# Designing a minibinder against an archaeal SHSP domain protein

The target is an SHSP domain-containing protein from a Thermoprotei archaeon.

Target sequence: MAWNMLLFRVGGEGLRLMRLTRGVIVDEDSENLYIYVMLPGFRKEDIEVYTNGRIVRIEAKVPEVLKKFVRSEKIVRRIPITSTVDVDKAKSRFENGLLMVTLPKKAKGKKIAVE

Starting binder: MPLSDEEILRKYAGLSAEELGRRIVEAEAAGEDPEEYYVMMDESDPKKGDAIKQAYLRFWAEARQ

The two are predicted to dock like this:
């Protein structure tokens, strides 16, 4: 749970944008590893998701309205993969400022059909 | 200005995979930002990147005990 950072005000004004990239939740069930990344104000077409099986790397182009607060053209967020996953079947979806990356776990064994 | 990936690779070039893996778990437990160590896991040559991940997973599992 060290990943679940609360947003807070800095200097009494608004939230600092660098905290937006720390809103990461990692969850899993028997079928998948899930990674949720909060990216409010970002557009789906400006988000890229990569993985090499060790890490999921998320690159998000900073919206123009936020560039006066963020010096970089993009933010980069990396999340370690803590399960054995099938990267070729990974999927992602972005909706309402929430990026959801789903990484199916590799089967422990192969089911052999009984005829 | 945040460091580039290349600057981070140089900054931590002298640390072993074991030390890097330990630093990740310690940073996560302390609520500190581990991002530069994640860069080392992601962007190092694949052999070192894999070694960092394996060290991280070992220390991570130990911390959950």
């Amino acid at each position: 749970m060290a990943w679940n950072m609360l947003l807070f005000r800095v200097g009494g004004e608004g939230l600092r944008l660098m905290r937006l990239t720390r809103g990461v939740i990692v969850d899993e069930d028997s079928e998948n590893l899930y990674i949720y990344v909060m990216l409010p104000g970002f557009r789906k077409e400006d988000i890229e998701v990569y993985t090499n099986g060790r890490i999921v790397r998320i690159e998000a182009k900073v919206p123009e309205v936020l560039k006066k607060f963020v010096r970089s053209e993009k933010i980069v967020r990396r999340i370690p993969i803590t399960s054995t996953v099938d990267v070729d079947k990974a999927k992602s979806r972005f909706e309402n400022g929430l990026l959801m990356v789903t990484l199916p776990k590799k089967a422990k064994g192969k089911k052999i059909a009984v005829e | 200005m945040p460091l580039s990936d290349e600057e981070i690779l140089r900054k931590y070039a002298g640390l072993s995979a074991e030390e890097l893996g330990r630093r990740i778990v310690e940073a996560e437990a302390a609520g500190e930002d581990p991002e530069e160590y994640y860069v080392m896991m992601d962007e190092s040559d694949p052999k070192k990147g894999d070694a960092i991940k394996q060290a991280y997973l070992r220390f991570w599992a130990e911390a959950r005990q």

All structures and effects on binding described here are computer predictions, not measurements.

1. What does M1→Q do at the binder's N-terminus? Computed binding stays about level. Neither side chain keeps a steady contact with the target, and the starting design remains the template, the sequence on which the next variant is built.

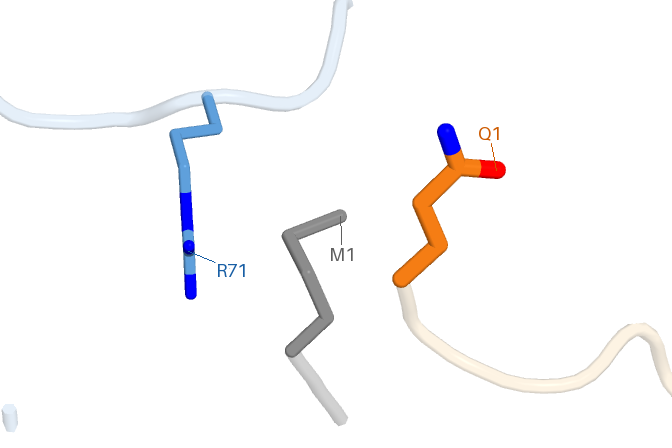
M1→Q with target R71, showing the old side chain in gray, the new one in orange and the target in blue. Dashes in these pictures mark polar contacts in a single prediction; the discussion ignores those that don't recur across predictions.

2. How does E28→Q in helix 2 fare together with Y56→F in helix 4? The variant ranks about the same, so neither mutation is kept. Position 28 has no steady target contact in either form. F56 lies against target P80, as the tyrosine does, and also meets T82, suggesting that the hydroxyl is dispensable.

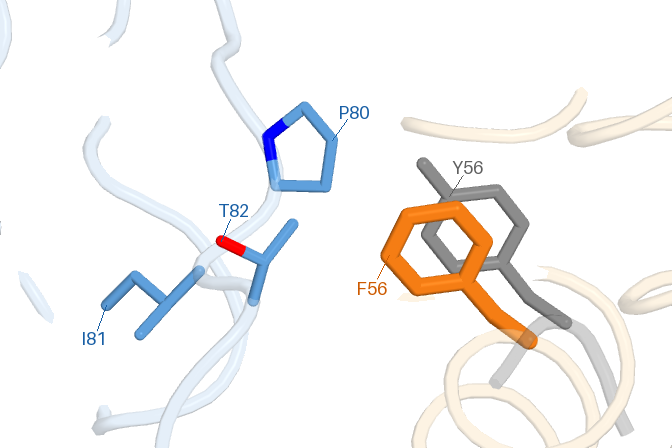
Y56→F with target P80, I81 and T82.

3. What follows from G49→T in helix 4? It comes out far behind in the prediction and is dropped. Threonine hydrogen-bonds to target R54, which glycine only grazes, but the binder shifts. Its M41 loses contacts with target R54 and I55, and its D42 loses a hydrogen bond to target N52. The added side chain may leave helix 3 unable to seat as before.

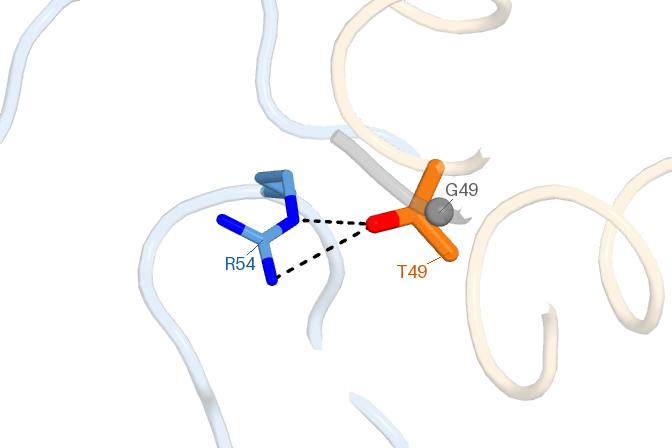
G49→T with target R54.

4. What if K53→E reverses a charge in helix 4? Computed binding goes down, and the template stands. Lysine rests on target R54 and hydrogen-bonds to the backbone of G53 and I81. Glutamate cannot donate those bonds, and instead pairs with target R57 and R78 in a different binding arrangement.

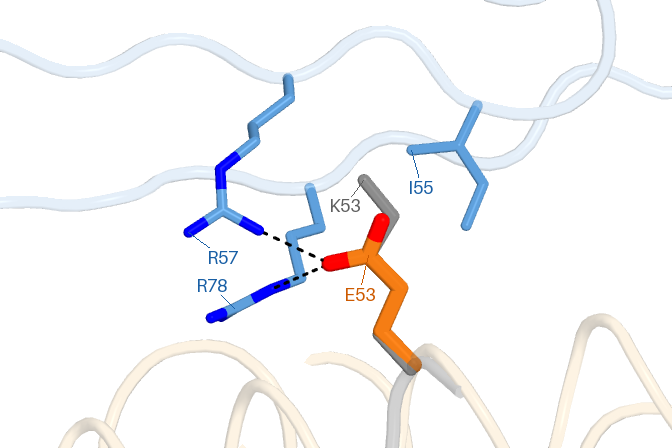
K53→E with target I55, R57 and R78, the old binder overlaid on the new pose.

5. How does W60→R, further along helix 4, compare? It ranks better and becomes the template. Both side chains lie against target T82, so the contacts do not explain the gain. A flexible, polar residue may suit this polar target loop better than a large ring.

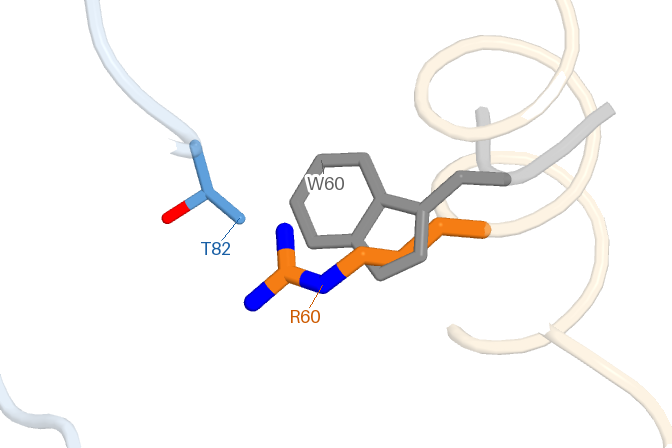
W60→R with target T82.

6. What is the effect of K53→H? This mutation is expected to help and is carried forward. Histidine still rests on target R54 and bonds to the I81 backbone, though no longer to G53. The binder shifts, bringing its Y56 against target T82, so the compact ring may let helix 4 settle more snugly.

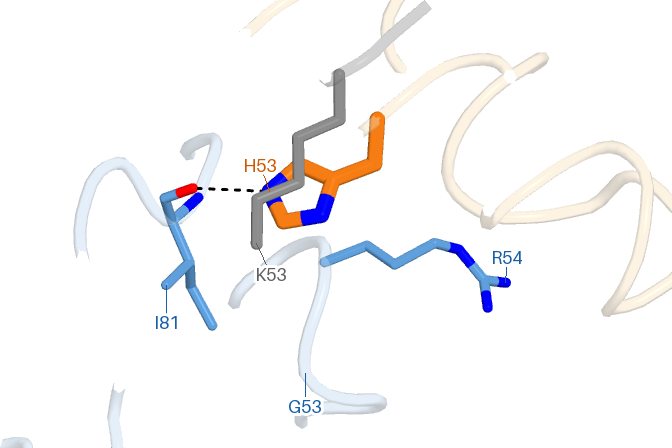
K53→H with target G53, R54 and I81.

7. What happens with G31→V, in the loop after helix 2? Computed binding goes down sharply, and glycine stays. G31 has no steady target contact, yet the valine variant cannot be placed on the target with confidence. The loop may be unable to accommodate a side chain that branches so near the backbone.

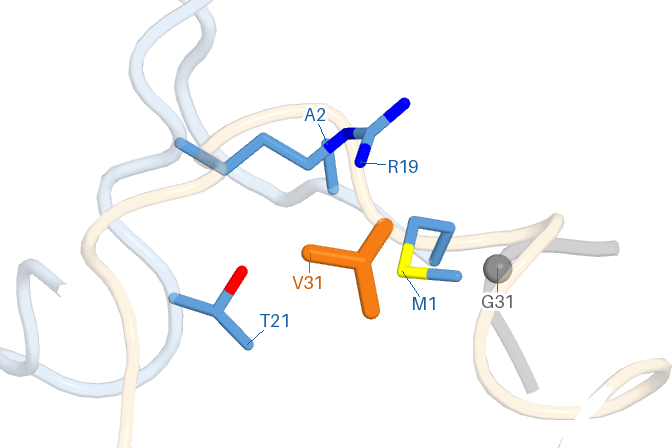
G31→V overlaid on the earlier design's pose, with target M1, A2, R19 and T21.

8. Where does E28→Q combined with H53→Y rank? It ranks worse and is set aside. Tyrosine preserves histidine's contacts with target R54 and I81, and Q28 gains a backbone hydrogen bond with target R19. However, binder M41 loses its hold on target R54 and I55. The larger ring could be responsible, but the two mutations are not separated here.

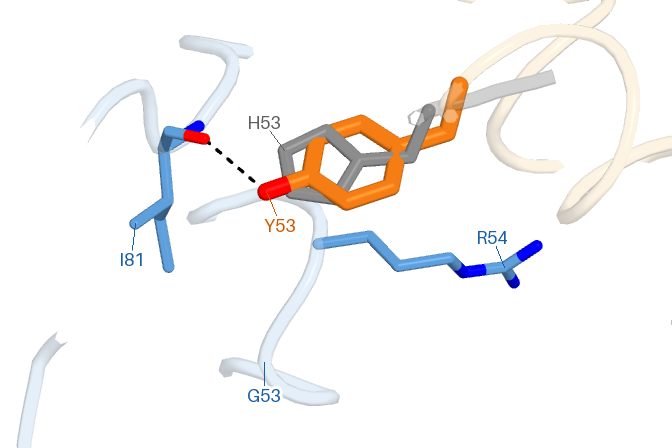
H53→Y with target G53, R54 and I81.

9. What does G31→Y do in the binder's loop? The prediction is about even, leaving the template unchanged. The binder shifts, and tyrosine merely brushes target R19. Since this large residue is tolerated, size alone is unlikely to explain the valine result.

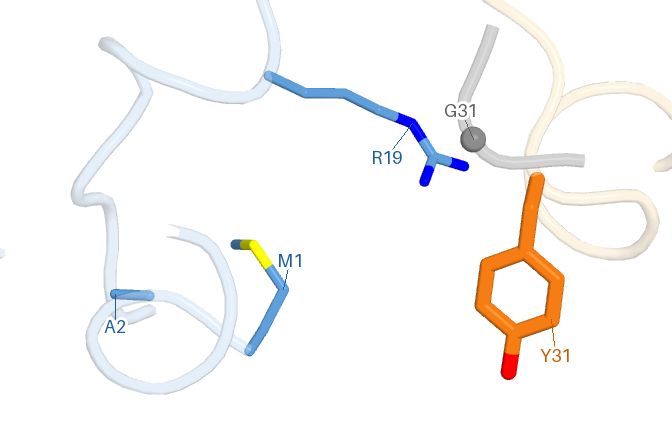
G31→Y with target M1, A2 and R19.

10. How do D33→E in the same loop and L57→E in helix 4 fare? Together they are expected to hurt, and both are dropped. E33 keeps the salt bridge to target R22 and adds one to R77, but the binder shifts and its E35 loses target R78. E57 only skims the target loop where leucine sits against T82. These losses may outweigh the new charge pair.

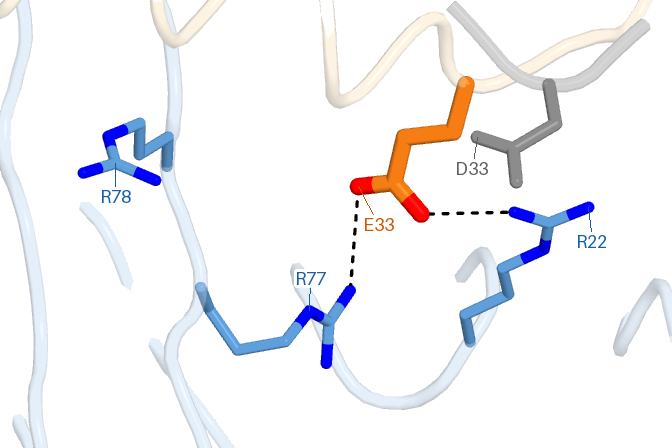
D33→E with target R22, R77 and R78.

11. What about D5→Y in helix 1 with H53→W? The variant comes out behind in the prediction and is not kept. Tyrosine gives up the aspartate's salt bridge to target R78. Tryptophan retains histidine's contacts, but the binder moves, and its D42 and D50 lose their bonds to target R54. Either the lost charge or the added bulk could be the cause.

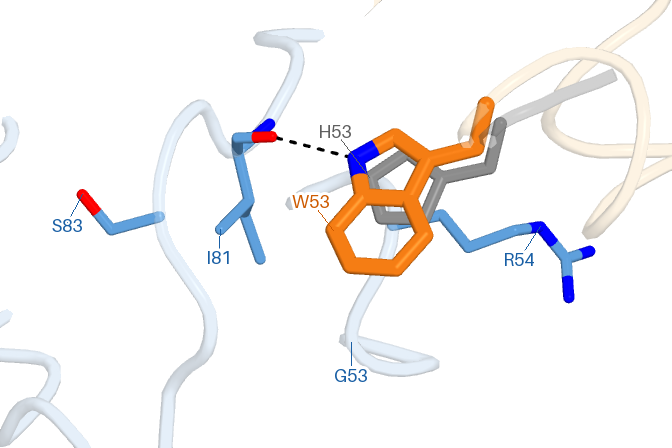
H53→W with target G53, R54, I81 and S83.

12. What comes of pairing D33→T with E35→D in helix 3? Computed binding goes up, and both mutations join the template. The salt bridge to target R22 passes from position 33 to position 35, which leaves target R78 as the binder shifts. T33 only grazes target T21 and R22. The new pairing may fit better, though neither mutation can be credited alone.

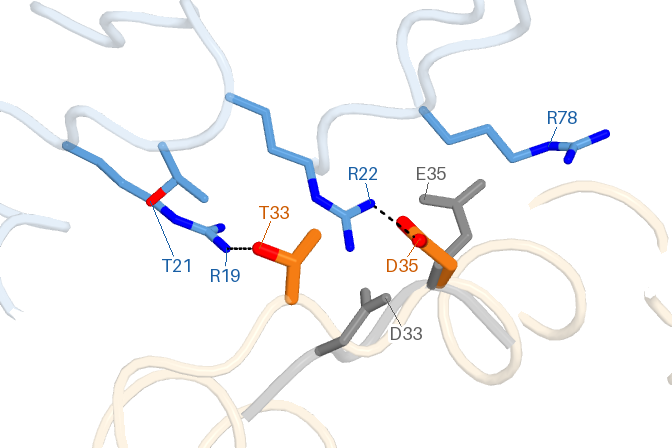
D33→T and E35→D with target R19, T21, R22 and R78.

13. How does the loop mutation E32→R compare? It ranks roughly level and is left out. Glutamate makes only glancing contact with target R19, and arginine has no steady partner, so charge seems to matter little here.

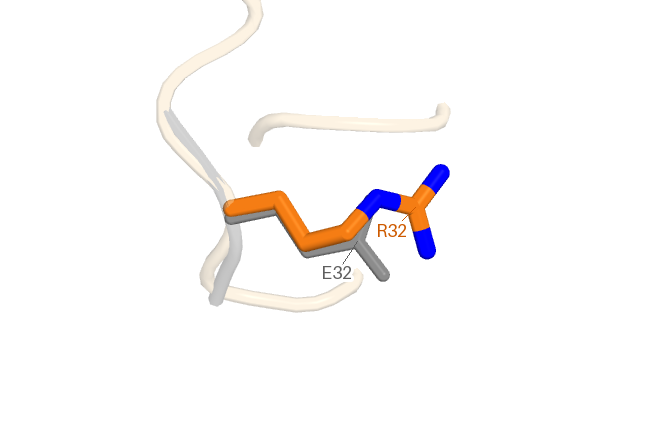
E32→R, with no target residue near enough to draw.

14. What does Y38→M do in helix 3? It ranks worse, so tyrosine stays. Both residues lie against target I55, R78 and P80, but in the variant binder D42 loses its backbone hydrogen bond with target N52. A flat, rigid ring may brace this patch better than a flexible chain.

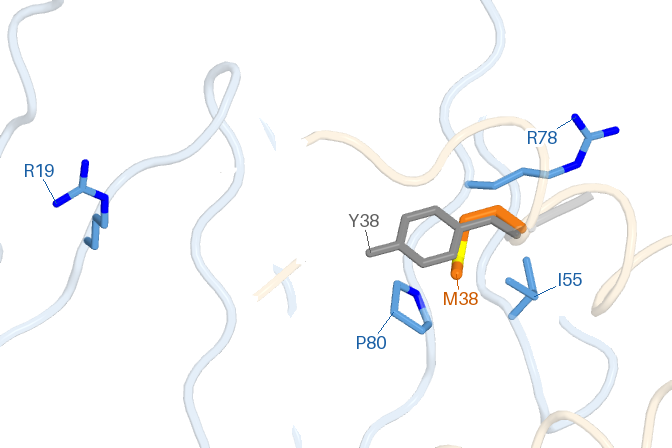
Y38→M with target R19, I55, R78 and P80.

15. What if D42→R in helix 3 accompanies H53→F? The variant comes out far behind in the prediction, with no reliable placement on the target, and is discarded. Arginine puts a positive charge where aspartate pairs with target R57 and R78, while phenylalanine's side chain cannot hydrogen-bond to target I81. Repulsion is a plausible cause, but neither mutation is tested alone.

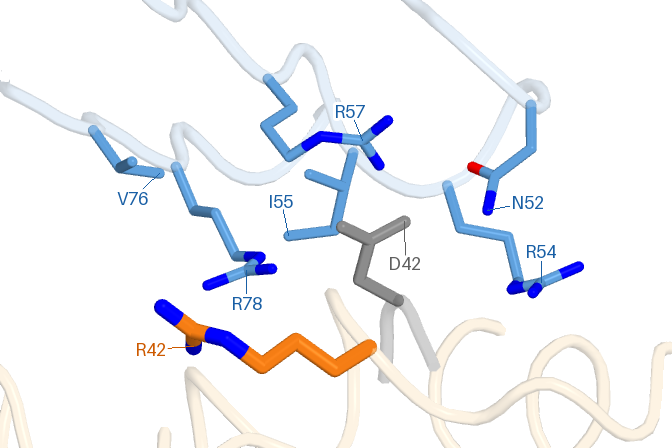
D42→R overlaid on the earlier design's pose, with target N52, R54, I55, R57, V76 and R78.

16. How does E28→F in helix 2 fare? It is expected to hurt greatly and is not adopted. In this template E28 forms a salt bridge with target R19. Phenylalanine finds no steady contact, and binder D42 loses its backbone bond with target N52. Position 28 seems to matter more now than in variant 2, when it had no partner.

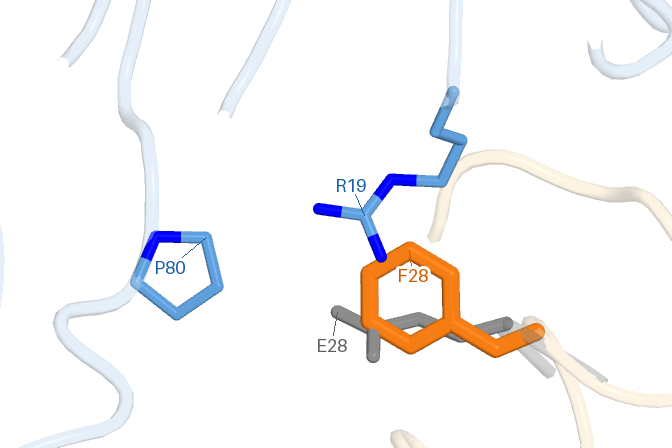
E28→F with target R19 and P80.

The best design overall is variant 12, which carries D33→T, E35→D, K53→H and W60→R. It ranks far better than the start, and its interface is predicted with confidence.

Final binder: MPLSDEEILRKYAGLSAEELGRRIVEAEAAGETPDEYYVMMDESDPKKGDAIHQAYLRFRAEARQ

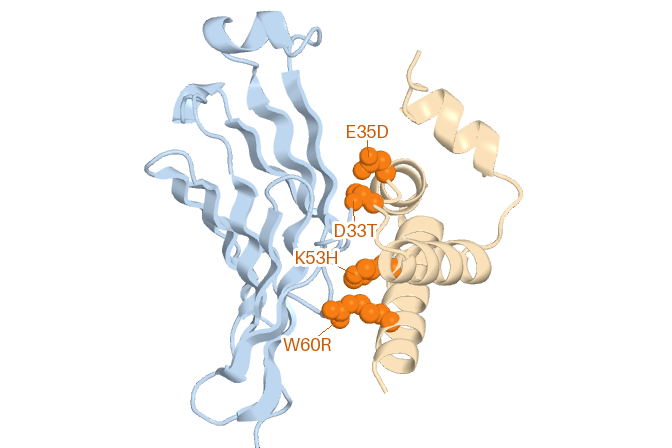
The final complex, with the target in pale blue, the binder in pale orange and side chains that differ from the start as orange spheres.

What does this target want from a binder? The predictions favor acidic side chains facing its arginines. Binder D42 and E43 pair with target R57 and R78, D5 with target R78, E28 with target R19, D35 with target R22, and D50 with target R54. Amid these charges, binder Y38, V39 and M41 cover the target patch around I55, R78 and P80, with tyrosine preferred to methionine at 38. Along helix 4, the predictions favor glycine at 49, histidine at 53 and arginine at 60, while an aromatic ring at 56 and leucine at 57 rest against target T82.

The predictions argue against threonine at 49, glutamate at 53, valine at 31 and phenylalanine at 28. Larger rings at 53, glutamate at 57 and removal of the acids at 5 or 42 also look unfavorable, though each appears only alongside another mutation. A new hydrogen bond or salt bridge is not expected to help when it comes at the cost of helix 3's central contacts.